# Tuning a minibinder against a Sphingomonas DUF6894 protein

The surface covered by this binder was a stretch of beta strands and an adjoining loop on a DUF6894 domain-containing protein from Sphingomonas. It offered hydrophobic side chains, exposed backbone and a few charged groups.

The target sequence: MPSYHIELRTHDRVWETLDIDRENQTDLRIEVARFVGELLRDHAGKIWEDKDWRVDVTDQSGLILFVMQLFVTDSAAAIPMRR

The starting design, a helical minibinder of 66 residues: SRQDRELIASLIQNLARVLREQESPEDRRLLLEALAAVIAAAARGASVEEIFQIYQDFYEEFKARQ

Predicted complex (target, then binder):
Amino acid sequence: MPSYHIELRTHDRVWETLDIDRENQTDLRIEVARFVGELLRDHAGKIWEDKDWRVDVTDQSGLILFVMQLFVTDSAAAIPMRR
Amino acid sequence: SRQDRELIASLIQNLARVLREQESPEDRRLLLEALAAVIAAAARGASVEEIFQIYQDFYEEFKARQ
């Protein structure tokens, strides 16, 4: 069964890691999304402190299979250009 | 965008790192071709989607050889 390595990075630091064995890439993508969702649920304030989370999923060769990125922006900080 | 540039840079760094670890001449050749194609696409201002398509095509070929 193929193995994948997941790293969640903030400000160039790895914050969380996970290793997942899955045969199906669709199931892998869902599981990674659930992992990120759990981190959002359990650390809801952290995304607003960090402003972005970058998740890299690599295979056993070390090659990136896909990336997930979460960004938050304060609307007040961005709004001086609004009408 | 900054996020797009960071993503492209990470992909290039990842390819370069994996290339340094490969012993097979054919695998090294594929990695070099992918790295060159991604760099060239980035240099001509290709979108993240186009660059990831280039990478995806390489990835499928590379894994087929494994």

Every structure and outcome here was predicted by computer, and none was measured. A script made each design by mutating the best one so far, called the parent.

1. Glu60Gln ranked about level with the parent. This position on the binder's third helix had no lasting contact with the target as either residue, which may be why removing its charge made little difference. Glu60 stayed.

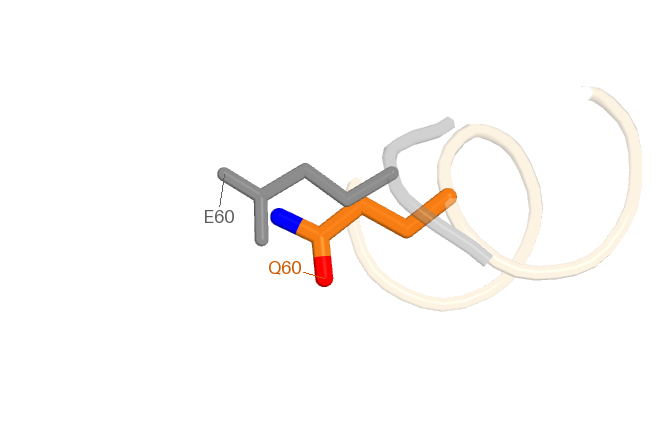
Glu60Gln, with the old side chain in gray and the new in orange; target residues, blue in other close-ups, are too distant to be drawn. In every panel, a dashed line is a polar contact in that particular model; the description keeps to bonds found in a majority of the models.

2. Leu11Pro was predicted to destabilize the complex severely and was dropped. Leu11, on the binder's first helix, only grazed target Ile64, yet with proline the binder could not be placed reliably. Proline lacks the backbone NH that a helix uses for hydrogen bonding, so it probably disrupted the helix.

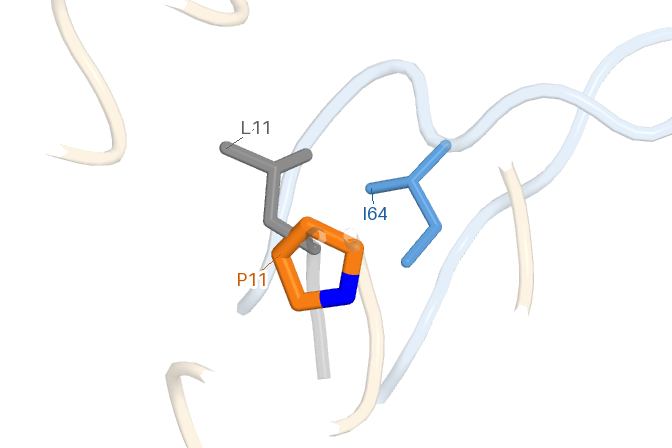
Leu11Pro beside target Ile64.

3. Val18Tyr/Tyr59Ile ranked far lower, and the parent stood. Binder Val18 had rested against target Gly62 and Leu63, while binder Tyr59 had hydrogen-bonded to target Asp59 and lain against Leu63 and Leu65. The variant had no convincing binding mode. Crowding at position 18 or lost contacts at 59 could have been responsible.

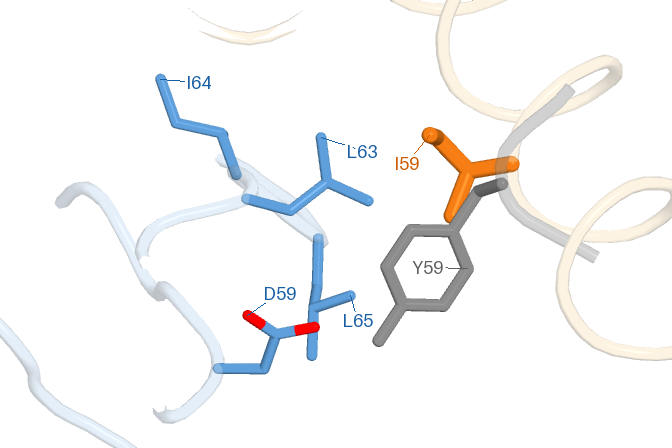
Tyr59Ile with target Asp59, Leu63, Ile64 and Leu65.

4. With Leu11Gln, predicted affinity was lower, so leucine stayed. Where the parent had lightly touched target Ile64, the binder's placement became uncertain. Glutamine suits helices, which suggested that this position also needed hydrophobic character.

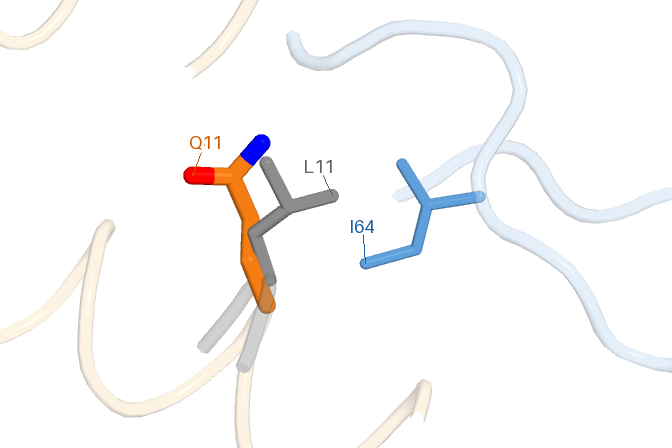
Leu11Gln next to target Ile64.

5. Arg17Met was computed to be roughly neutral and was not kept. The arginine, on the first helix, had donated a hydrogen bond to the backbone of target Gly62, which methionine merely brushed. That bond apparently contributed little, perhaps because water competed for it.

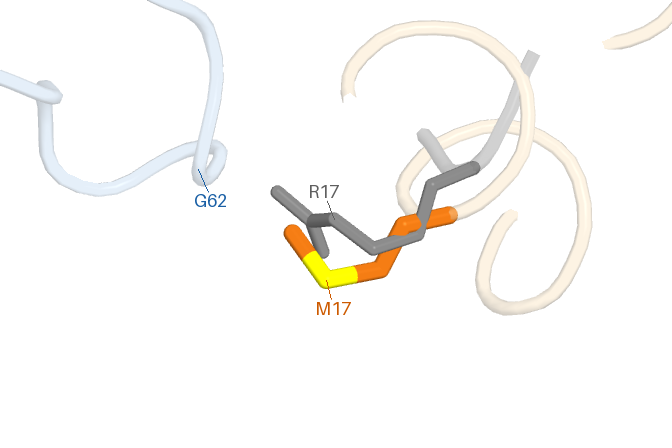
Arg17Met near target Gly62.

6. Leu7Val ranked higher and became the parent. On the first helix, leucine had contacted target Val67, whereas valine also settled against Arg54 and Gln69. The shorter side chain may have let the helix sit more snugly on the strands. Elsewhere, binder Phe58 lost its packing with target Leu63, and binder Lys63 its hydrogen bond to target Ser61.

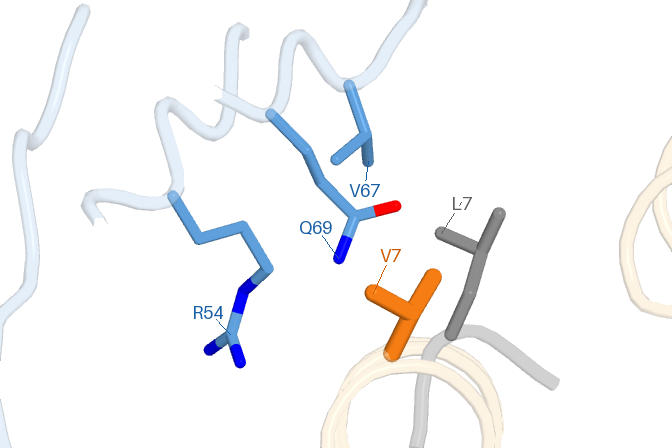
Leu7Val with target Arg54, Val67 and Gln69.

7. Leu11Asn was computed to be highly unfavorable and was discarded. Leucine's slight contact with target Ile64 gave way to a complex with no dependable arrangement. Asparagine is polar and a poor helix former, and both traits plausibly hurt.

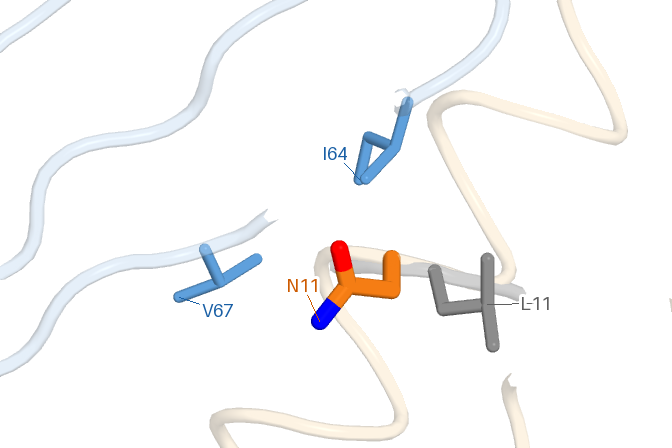
Leu11Asn laid onto the parent's pose, with target Ile64 and Val67.

8. Gln3Pro/Val7Leu ranked lower, leaving the parent in place. Binder Pro3 still lay against target Phe71 but lacked glutamine's hydrogen bond to Asp52. Binder Leu7 fell back to touching only target Val67, and the earlier contacts of binder Phe58 and Lys63 returned. Reversing design 6 could explain the decline, so proline's own effect remained unclear.

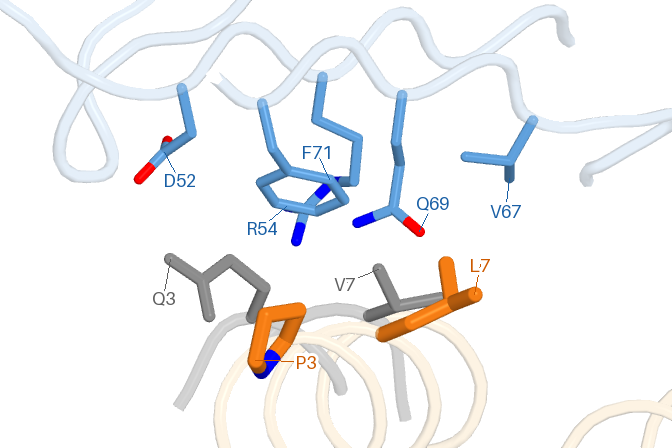
Gln3Pro/Val7Leu with target Asp52, Arg54, Val67, Gln69 and Phe71.

9. For Leu11Met/Arg17Asp, predicted affinity was far lower, and neither mutation was kept. In the parent, Leu11 had skimmed target Ile64 and Arg17 had bonded to the backbone of target Gly62, but the variant found no clear position. Methionine may have fitted poorly, or aspartate may have been repelled by the loop's carbonyl oxygens. The pairing could not separate these possibilities.

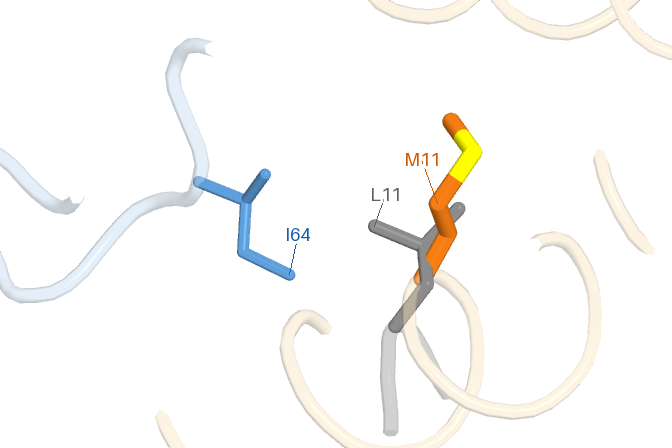
Leu11Met beside target Ile64.

10. Leu31Ile was predicted to destabilize the complex and was set aside. Leucine, on the second helix, had just reached target Leu63, while isoleucine made no persistent contact. Binder Phe58 and Lys63 regained their contacts with target Leu63 and Ser61, so the interface offered no clear explanation. Packing within the binder may have changed.

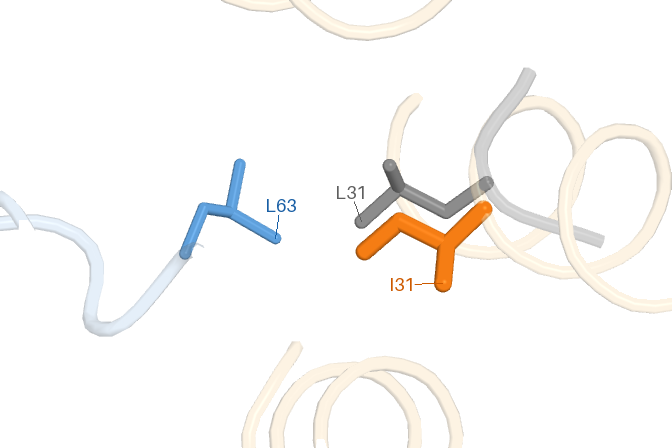
Leu31Ile near target Leu63.

11. Leu11Ile ranked lower, and leucine again remained. Both isomers made only glancing contact with target Ile64, so contacts did not account for the difference. Hydrophobicity alone seemed insufficient, and leucine's shape or greater helix preference probably mattered too.

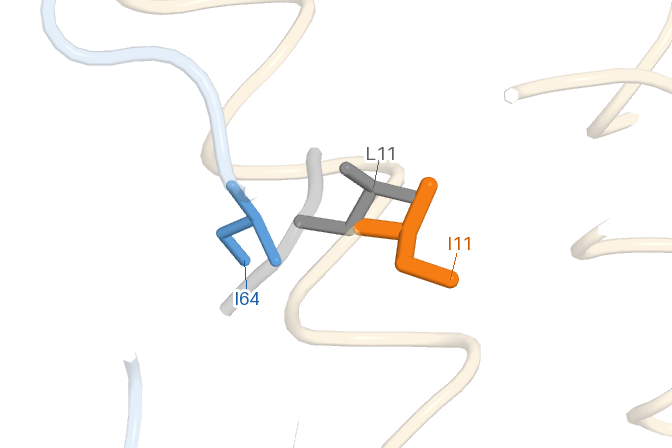
Leu11Ile alongside target Ile64.

12. Asn14Met/Tyr59Asn was computed to be strongly unfavorable and went no further. Binder Asn14 had hydrogen-bonded to the backbone of target Gly62 and Ile64, a role methionine's side chain cannot fill. At binder position 59, asparagine was probably too short to replace tyrosine against target Asp59, Leu63 and Leu65. No trustworthy pose emerged, and either mutation could have been the cause.

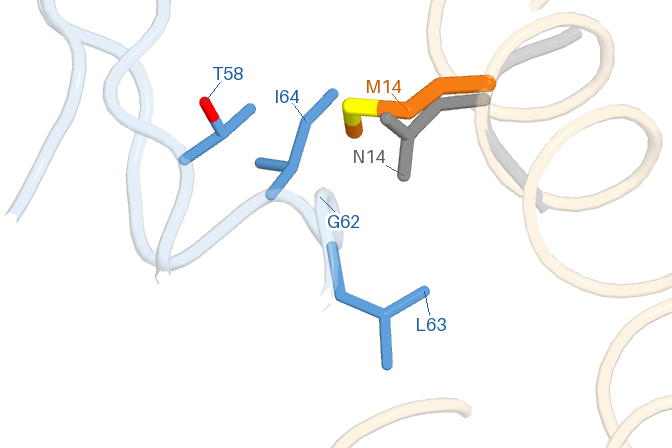
Asn14Met laid onto the parent's pose, with target Thr58, Gly62, Leu63 and Ile64.

13. Ala36Gln/Tyr59Arg was predicted to stabilize the complex, and both mutations were carried forward. Arginine replaced tyrosine's hydrogen bond to target Asp59 with a salt bridge and still leaned on Leu63. Along the third helix, binder Phe52 gained packing with target Phe66, binder Tyr55 met target Leu63, and binder Gln56 bonded to the backbone of target Ile64. Binder Asn14 lost its own bond to that backbone and its packing with target Leu63, while binder Glu6 moved away from the like charge of target Asp12. Position 36, on the second helix, had no stable target contact before or after, making arginine the likelier contributor, though it was never tested alone.

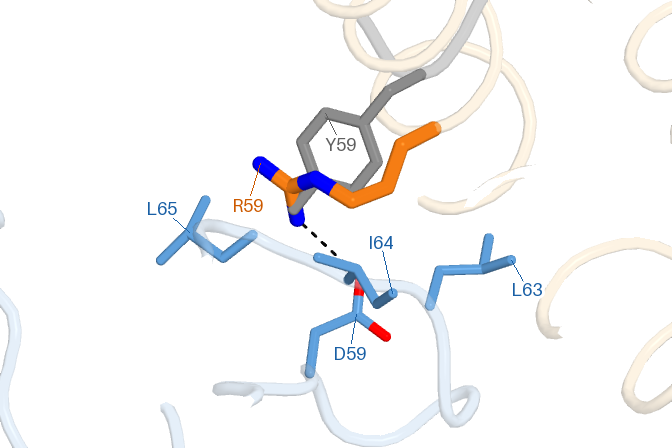
Tyr59Arg with target Asp59, Leu63, Ile64 and Leu65.

14. Ser10Ala gave higher predicted affinity and became the parent. This first-helix serine had hydrogen-bonded to target Arg54 in the starting design, but by now it only brushed Arg54 and Ile64, as did alanine. The contacts left the gain unexplained. Alanine may have steadied the helix or avoided the cost of partly burying a hydroxyl.

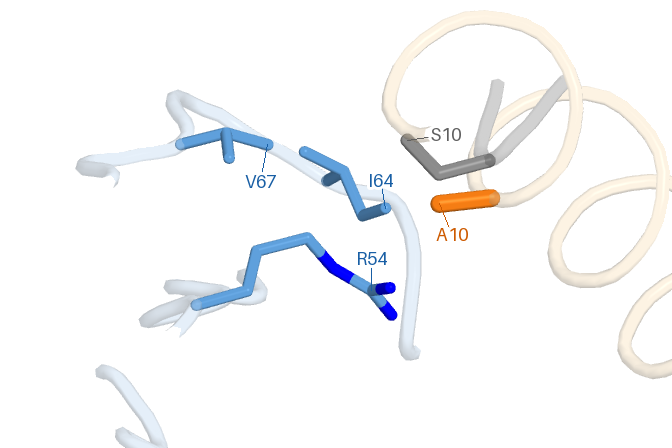
Ser10Ala with target Arg54, Ile64 and Val67.

15. Leu15Phe ranked lower and was not adopted. From the first helix, phenylalanine pressed against target Leu63, which leucine had hardly reached, and binder Asn14 recovered its lost contacts with target Leu63 and Ile64. These additions did not explain the decline, although the bulky ring might have strained the binder's own packing.

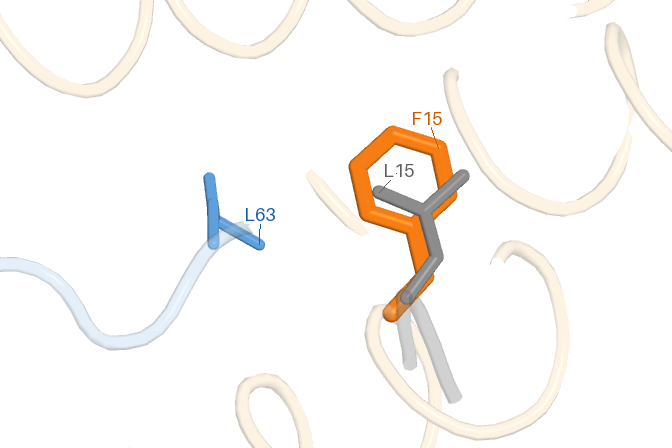
Leu15Phe next to target Leu63.

16. Glu6Asp/Phe62Tyr left predicted affinity essentially unchanged, and the parent was retained. Binder Glu6 had sat near the like charge of target Asp52, whereas aspartate lightly touched target Arg54 and Gln69. At binder position 62, either ring covered target Ser61 and Leu63. Both conservative swaps may have been tolerated, or their effects may have cancelled.

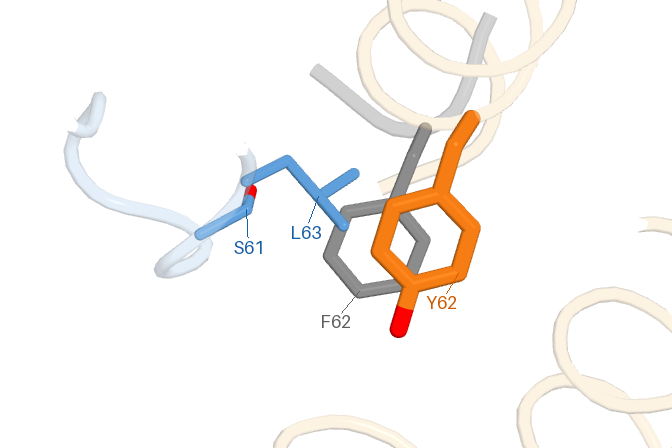
Phe62Tyr with target Ser61 and Leu63.

The best overall was design 14, which carried Leu7Val/Ser10Ala/Ala36Gln/Tyr59Arg. It ranked far higher than the start, and its interface was predicted with confidence.

The final sequence: SRQDREVIAALIQNLARVLREQESPEDRRLLLEALQAVIAAAARGASVEEIFQIYQDFREEFKARQ

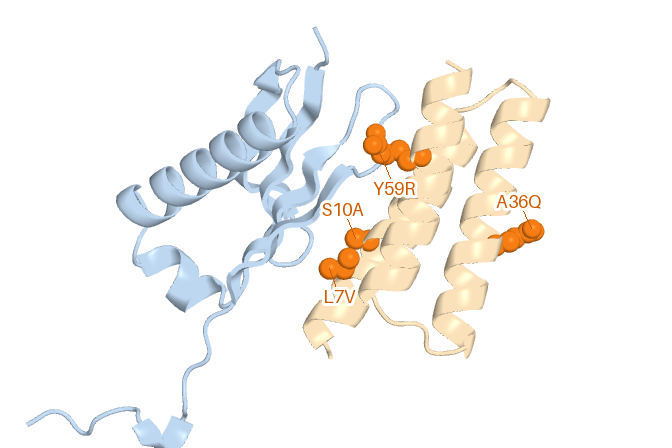
The whole final complex, with the target in pale blue, the binder in pale orange and side chains that differ from the start as orange spheres.

The predictions favored a binder whose first and third helices covered the target from Ser61 to Val67. Aliphatic binder residues Leu11 and Val18 and aromatic Phe52, Tyr55 and Phe62 supplied packing centered on target Leu63 and Ile64. Binder Asn14, Arg17, Tyr55 and Gln56 hydrogen-bonded to the target's backbone, although Arg17 appeared replaceable. Positive side chains met the acidic groups, with binder Arg59 at target Asp59 and binder Arg2 at target Asp52, while binder Gln3 lay against target Phe71.

On the first helix, the predictions preferred compact nonpolar residues, valine at 7 and alanine at 10, though neither was among the final model's main contacts. They favored keeping leucine at binder positions 11, 15 and 31, where even a faint target contact did not mean a residue was free to change. They argued against proline, polar residues or isoleucine at 11, phenylalanine at 15 and isoleucine at 31. They also disfavored shorter side chains at binder position 59, but only as tested alongside replacements of Asn14 or Val18.